The target was a YecA family protein from Ignavibacteriota: MNTPLTLEDRLALAERMDDLMDEVDAGWSVPVMEGFFMALALAPEPPDVSAWIGEAVPTASLTPEEATSLTSLVMQLHTDVHDFLHNEDSEWVPLFAHTEPMDTALTALGFVQGMEHFAKVQWKMFTKEHAKTASTIRTVADYALEDGKVSADQFEIAEKKFMECVFEVVAFG

The starting nanobody, numbered sequentially along its chain, was: QVQLVESGGGLVQAGGSLRLSCAASGSISGAISVGWYRQAPGKQRELVAAIILGRFIDYADSVKGRFTLSRDNAKNTVYLQMNSLKPEDTAVYYCNVEKRRNYWGQGTQVTVSS

Predicted complex (target, then binder):
């Protein structure tokens, strides 16, 4: 049976995915994956894995053995995030709690992209009814994109509220 | 380290079409974001269209259904097909790639006359 990834497992996966981004200019970071999987956990009809796995894990650039290993770890992470959001007793925390604030922005970016593309109706309704909370989540995500709209001061305030805001989305739906 | 060169801008009548191209000097497949921003006189620069995380294409509400973003990873090139152009689309359009650093092109002017 599969068991949840330990923090050590997640940090090792994160290091490997970051190395892959340098080596082959492809793949997602673990903070991005975690945010994206939070959104998938909230989607009423989550997408088939084929809709995103090819961008998350650059298997064409890997040996078959490593492609299988990384894909298995990513799928376990997907399960772990789902269980985190739906289990009040979970002691799991997002990886950014153990790393740095920019990782929170990347997690928020993954979350927003997942909501907008795979939970669009729910996200539109939430944004309409809870505009301030949705704006806070968007502010954190936008810091990962160099559009110039989010100052370091705005980000510092918003990123500390990010998980509280995500749990408001969870409670909404 | 990544150089971006835009082309395809110009003057066009309302209702017309233009295709913008952005050629990158290096790979763009692993970028957090690849796409187009625009800035009209006296306004803040705004997102027009971007490929986020290599998979998700976001469009500004004002251009949905009229503009199409695409890319050719083999040529490290991003395209913006702009149809049904309106005077409100008049702006300088900038190619943007977000990786470990943020890279911008020089901008290309799009002018839509009524």
């Amino acid at each position: 049976m599969n068991t949840p990834l330990t923090l050590e497992d997640r940090l090792a996966l994160a290091e490997r995915m970051d190395d892959l981004m340098d080596e082959v200019d492809a793949g997602w970071s673990v903070p991005v994956m975690e945010g994206f999987f939070m959104a998938l956990a909230l989607a009423p009809e989550p997408p088939d894995v084929s809709a995103w796995i090819g961008e998350a894990v650059p298997t064409a650039s890997l040996t078959p053995e490593e492609a299988t290993s990384l894909t298995s770890l990513v799928m376990q992470l997907h399960t772990d995030v789902h269980d985190f959001l739906h289990n009040e007793d979970s002691e799991w925390v997002p990886l950014f709690a153990h790393t740095e604030p920019m990782d929170t922005a990347l997690t928020a970016l993954g979350f927003v992209q997942g909501m907008e593309h795979f939970a669009k109706v729910q996200w539109k309704m939430f944004t309409k009814e809870h505009a301030k909370t949705a704006s806070t989540i968007r502010t954190v995500a936008d810091y990962a994109l160099e559009d110039g709209k989010v100052s370091a001061d705005q980000f510092e305030i918003a990123e500390k509220k990010f998980m509280e805001c995500v749990f408001e989305v969870v409670a909404f739906g | 380290q990544v150089q971006l060169v835009e082309s395809g801008g110009g003057l066009v009548q309302a209702g017309g079409s233009l295709r913008l191209s952005c050629a990158a000097s290096g790979s763009i497949s692993g970028a957090i974001s690849v796409g187009w921003y625009r800035q009209a006189p006296g306004k803040q620069r705004e997102l027009v269209a971007a490929i986020i995380l290599g998979r998700f294409i976001d469009y500004a509400d004002s251009v949905k259904g009229r503009f199409t973003l695409s890319r050719d990873n083999a040529k490290n090139t991003v395209y913006l097909q702009m149809n049904s152009l309106k005077p409100e689309d008049t702006a300088v359009y900038y190619c943007n790639v977000e990786k470990r650093r943020n890279y911008w092109g020089q901008g290309t002017q799009v002018t839509v006359s009524s």

All structures and effects on binding described here were computed, and none was measured.

The first variant combined L53M and R55T in CDR2, and its predicted affinity was higher than that of the starting design. Met53 kept leucine's backbone hydrogen bond to the target's Trp28 and its contacts with Trp28, Val32 and Gln113, while trading Leu109 for Phe36 and Gly110. The flexible methionine may have reached further into this largely hydrophobic site. Thr55 stayed against the target's Glu55 but lost arginine's hydrogen bond to the Ala51 backbone. The nanobody's Ile32 also gained contact with the target's Leu106 and Leu109. Both edits were carried forward.

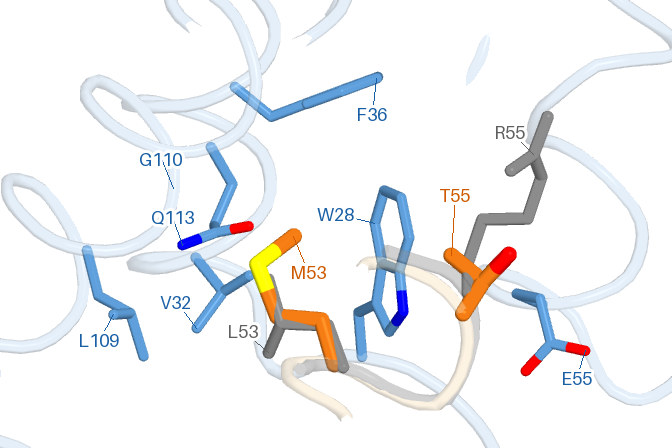
L53M and R55T near the target's Trp28, Val32, Phe36 and Glu55, with old side chains gray, new ones orange and target residues blue. Throughout, dashed lines are the polar contacts of just the one model drawn; the text goes by what most predictions agree on, which may be fewer bonds.

E98H and K99A, in CDR3, were together predicted to be strongly beneficial. Glu98 had sat against the target's Glu146, pairing like charges. His98 instead hydrogen-bonded to Glu146 and the Ala144 backbone, and touched Leu145. Ala99 gave up lysine's salt bridge to the target's Asp25 and made no steady contact. Relief of the repulsion was the likeliest source of the gain, although neither edit was tested alone. Both were kept.

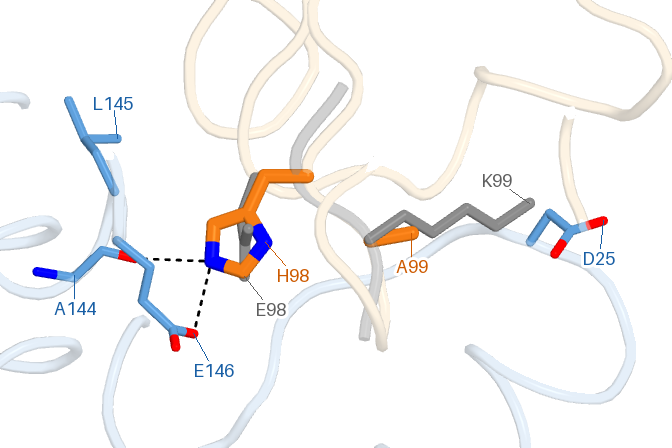
E98H and K99A with the target's Asp25, Ala144, Leu145 and Glu146.

With I28G in CDR1, I52F in CDR2 and R100S in CDR3, the nanobody was predicted to bind more tightly again. Phe52 retained isoleucine's contacts with the target's Leu109 and Gln113 and extended to Leu145, a natural partner for an aromatic ring. Ser100 replaced a salt bridge to the target's Asp22 with a hydrogen bond. Gly28 grazed the target's Asp25, where isoleucine had made no lasting contact. The nanobody's Ala31 and Ala99 now met the target's Met21, while its Gly30 lost a hydrogen bond to the Asp25 backbone. Credit could not be divided among the edits, and all three entered the best design so far.

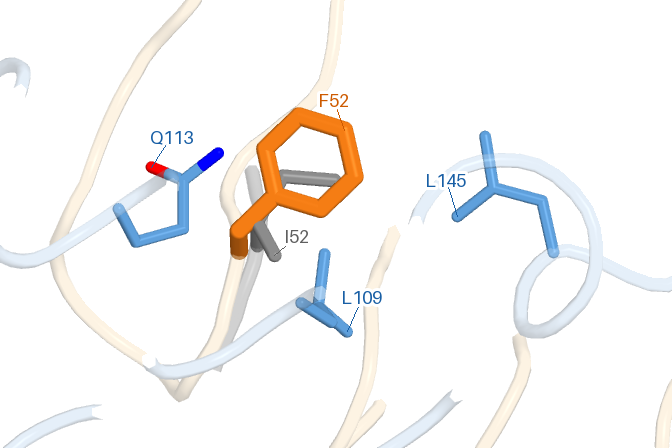
I52F with the target's Leu109, Gln113 and Leu145.

G30S and I32F, both in CDR1, gave a much lower predicted affinity. Gly30 had hydrogen-bonded through its backbone to the target's Asp25, which Ser30 only brushed. Phe32 added the target's Val32 to isoleucine's contact with Leu106, but the nanobody's Ala31 and Ala99 left Met21, and its Ser29 no longer rested against Asp25. The extra bulk may have displaced the loop, and the pair was dropped.

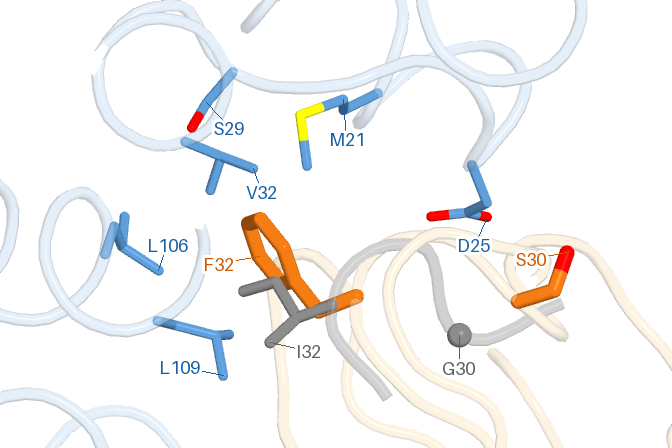
I32F and G30S near the target's Met21, Asp25, Val32 and Leu106.

A variant carrying A31D and I32H in CDR1 and G54D in CDR2 was predicted to bind far more weakly. It could not be placed reliably on the target, so its contacts were unknown. Ala31 and Ile32 had lain against the target's Met21 and Leu106, and Gly54 near its Glu55. Polar groups on hydrophobic partners and an acid beside an acid were both plausible liabilities. None of the edits was kept.

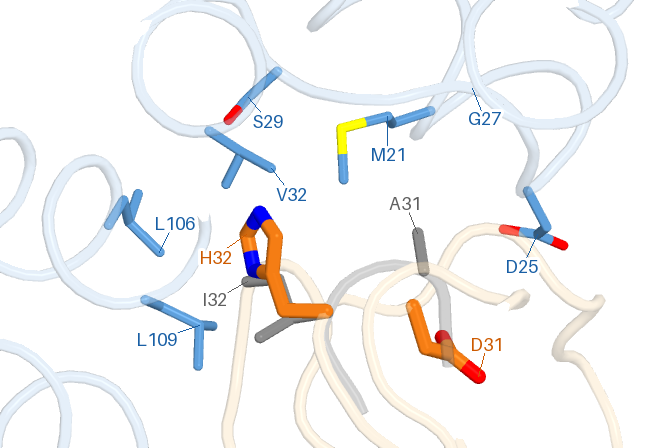
I32H and A31D near the target's Met21, Val32, Leu106 and Leu109.

Pairing S27V with I32F in CDR1 was predicted to be deleterious. Val27, like serine, hardly met the target's Asp25. Phe32 reached the target's Val32 and Leu109 as well as Leu106, yet the Met21 contacts and the nanobody's Ser29 packing against Asp25 again disappeared. Since both Phe32 variants shared these losses, the ring probably made its contacts at its neighbors' expense. The best design so far stood.

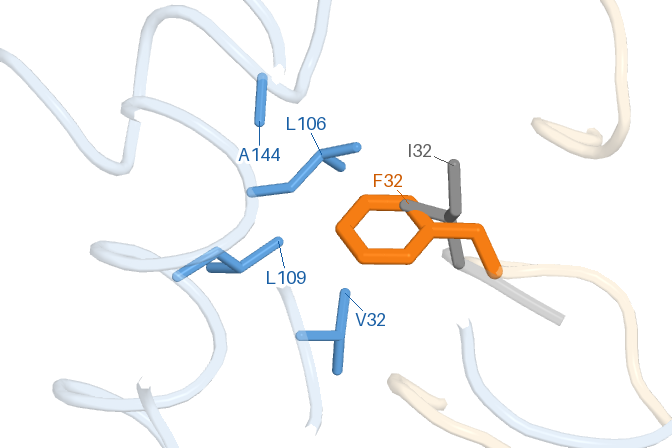
I32F with the target's Val32, Leu106, Leu109 and Ala144.

Predicted affinity was far lower with S33T in CDR1 and G54D in CDR2. Position 33 only skimmed the target's Leu145 as either residue. Asp54, however, put a negative charge close to the target's Glu55, where glycine had made only slight contact. Repulsion, or loss of glycine's backbone freedom, would fit both Asp54 variants. The edits were discarded.

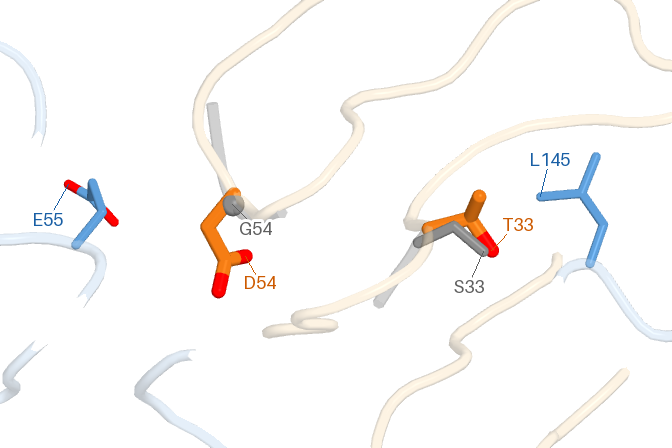
G54D and S33T with the target's Glu55 and Leu145.

G28I, a reversion in CDR1, and I57T in CDR2 were predicted to weaken binding. Ile28 lost glycine's slight contact with the target's Asp25, and Thr57 remained as marginal to the target's His117 as isoleucine had been. CDR1 slipped toward its earlier arrangement: Gly30 regained its bond to the Asp25 backbone, Ala31 left the target's Met21, and Ile32 moved from Leu106 to Leu109. This suggested that Gly28 helped by shaping the loop, and neither edit was retained.

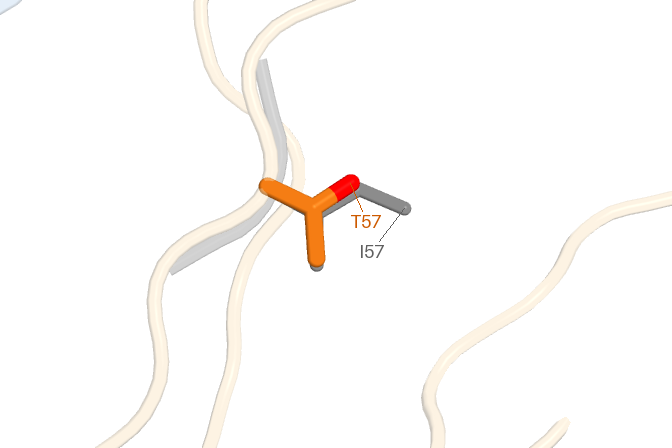
I57T, with no target residue close enough to be drawn.

The CDR3 edits H98G, A99K and S100R were predicted to be strongly deleterious. Arg100 restored the salt bridge to the target's Asp22, and Lys99 exchanged alanine's packing against Met21 for a hydrogen bond to its backbone. Gly98, though, lost histidine's hold on the target's Leu145 and Glu146, and the framework's Tyr37 lost a hydrogen bond to the target's Asp147. His98 therefore seemed to offer more than the absence of an acid. The variant was set aside.

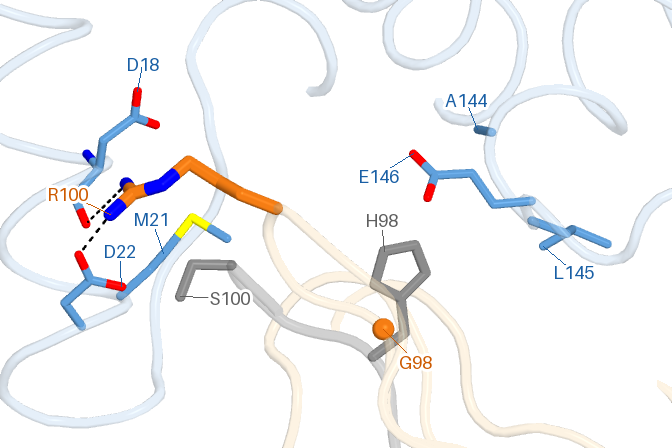
S100R and H98G near the target's Met21, Asp22, Leu145 and Glu146.

With F52S and M53F in CDR2, predicted affinity dropped sharply. Ser52 still touched the target's Gln113 but lost Leu109 and Leu145. Phe53 kept most of methionine's contacts but, like the original leucine, met the target's Leu109 rather than Phe36. Lost hydrophobic packing at position 52 was the simplest explanation, though the rigid ring at 53 may have contributed. Neither edit was adopted.

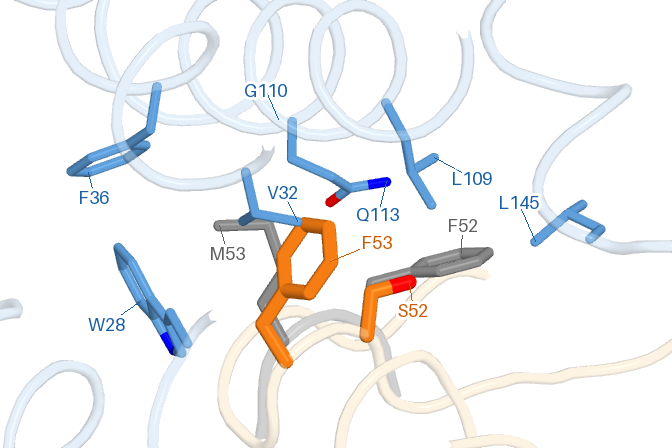
M53F and F52S near the target's Trp28, Phe36, Leu109, Gln113 and Leu145.

G30A in CDR1 with F56R in CDR2 was predicted to bind much more weakly, and no dependable binding mode emerged. Phe56 had nestled among the target's Trp28, Phe36, Gln113, His117 and Phe118, a largely aromatic site that would probably suit a charged arginine poorly. Ala30 may also have disturbed glycine's backbone bond to the target's Asp25. Both edits were dropped.

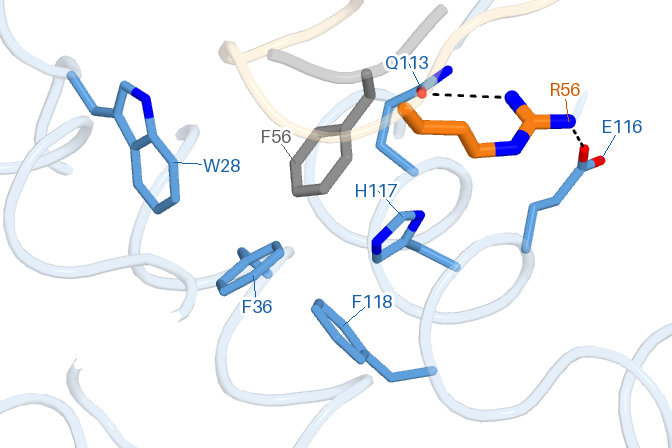
F56R with the target's Trp28, Phe36, Gln113, His117 and Phe118.

G30K in CDR1 and the CDR2 reversion T55R brought a large fall in predicted affinity. Lys30 lay against the target's Asp25 and Ala26 and formed a salt bridge with Glu55. Arg55, touching Glu55 as threonine had, recovered its hydrogen bond to the target's Ala51 backbone. But Gly30's backbone bond was gone, and the nanobody's Ser29, Ala31 and Ile32 lost their packing against Asp25, Met21 and Leu106, respectively. The new polar contacts apparently could not offset a shifted CDR1, and the pair was not kept.

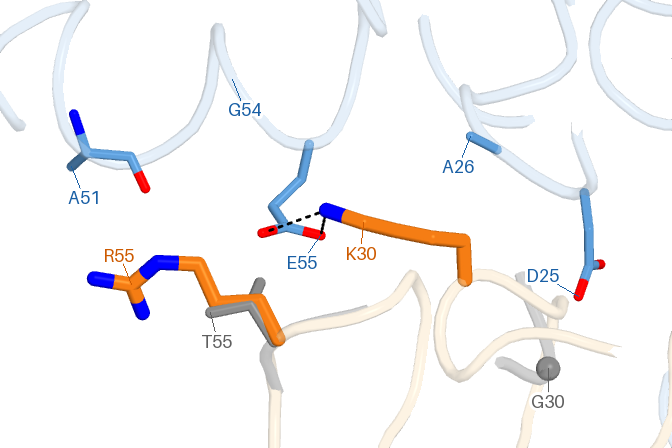
G30K and T55R near the target's Asp25, Ala26, Ala51 and Glu55, with the old binder laid onto the new pose.

S29V in CDR1 and I57V in CDR2 were predicted to be roughly neutral. Val29 lost serine's hydrogen bonds to the target's Asp25, keeping only a glancing contact, and position 57 stayed at the fringe of the target's His117. The contacts did not explain why losing those bonds cost so little. The best design so far was unchanged.

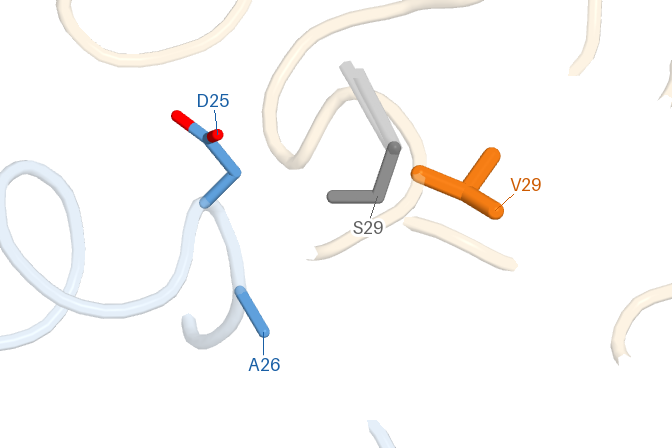
S29V with the target's Asp25 and Ala26.

S29E and G30N, neighbors in CDR1, were predicted to be highly deleterious. Glu29 lost serine's hydrogen bonds to the target's Asp25, and Asn30 leaned on Asp25 and Ala26 without glycine's backbone bond. The Met21 contacts and the bond from the nanobody's Ser100 to the target's Asp22 also vanished. Since valine had been tolerated at 29, the added acid or the loss of Gly30 seemed the likelier cause. Both edits were discarded.

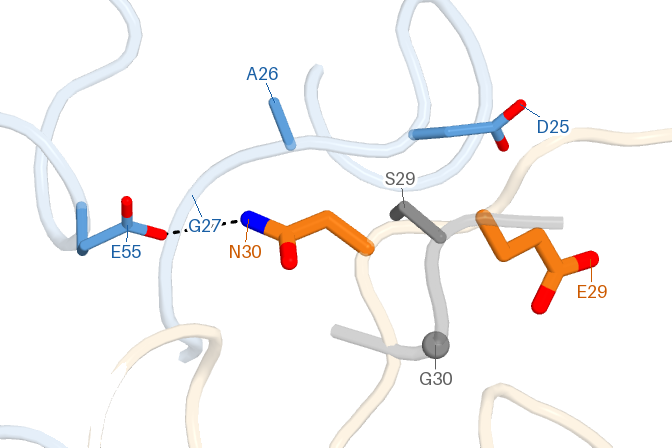
G30N and S29E near the target's Asp25, Ala26, Gly27 and Glu55.

A variant with G30D in CDR1, F56Q in CDR2 and A99V in CDR3 had a far lower predicted affinity, and its position on the target was uncertain. It put an acid where Gly30 had bonded to the target's Asp25, removed the ring from the site around Trp28 and Phe118, and enlarged the residue facing Met21. Any of these could have hurt, and none was carried forward.

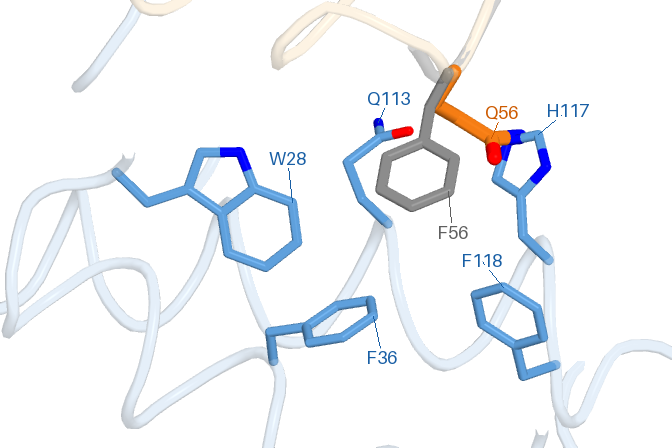
F56Q near the target's Trp28, Phe36, His117 and Phe118, with the variant laid onto the earlier design's pose.

The best design overall came from the third variant and carried I28G, I52F, L53M, R55T, E98H, K99A and R100S. Its interface was modelled with confidence, and it was predicted to bind far more tightly than the starting nanobody: QVQLVESGGGLVQAGGSLRLSCAASGSGSGAISVGWYRQAPGKQRELVAAIFMGTFIDYADSVKGRFTLSRDNAKNTVYLQMNSLKPEDTAVYYCNVHASRNYWGQGTQVTVSS

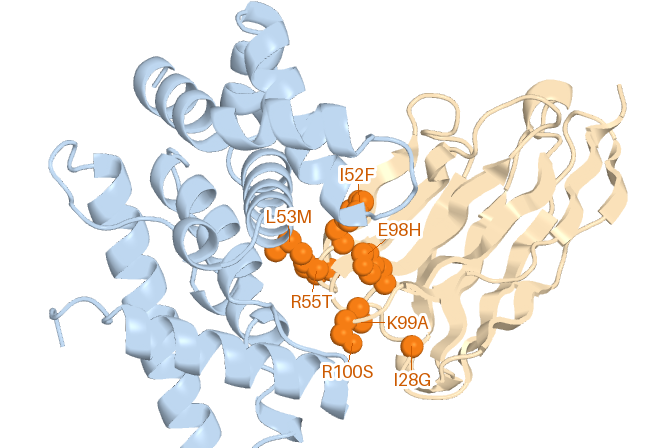
The final complex, with the target pale blue, the binder pale orange and side chains that differ from the start as orange spheres.

For this target, the predictions favored a hydrophobic core from CDR2: an aromatic ring at 52 against the target's Leu109 and Leu145, a flexible methionine at 53 reaching Val32 and Phe36, and Phe56 among Trp28, Phe36, His117 and Phe118. In CDR3 they favored histidine at 98 to engage the target's Leu145 and Glu146, with small residues at 99 and 100 facing Met21 and Asp22. In CDR1 they favored glycines at 28 and 30 beside the target's Asp25, alanine at 31 on Met21 and isoleucine at 32 on Leu106.

The predictions argued against acids near the target's Asp25, Glu55 or Glu146, an aromatic ring at 32, polar replacements in the core, and any of the side chains tried at 30. Although the site was ringed by acids, variants that added salt bridges fared worse as other contacts gave way. Because edits always came in groups, these preferences were better supported in combination than at any single position.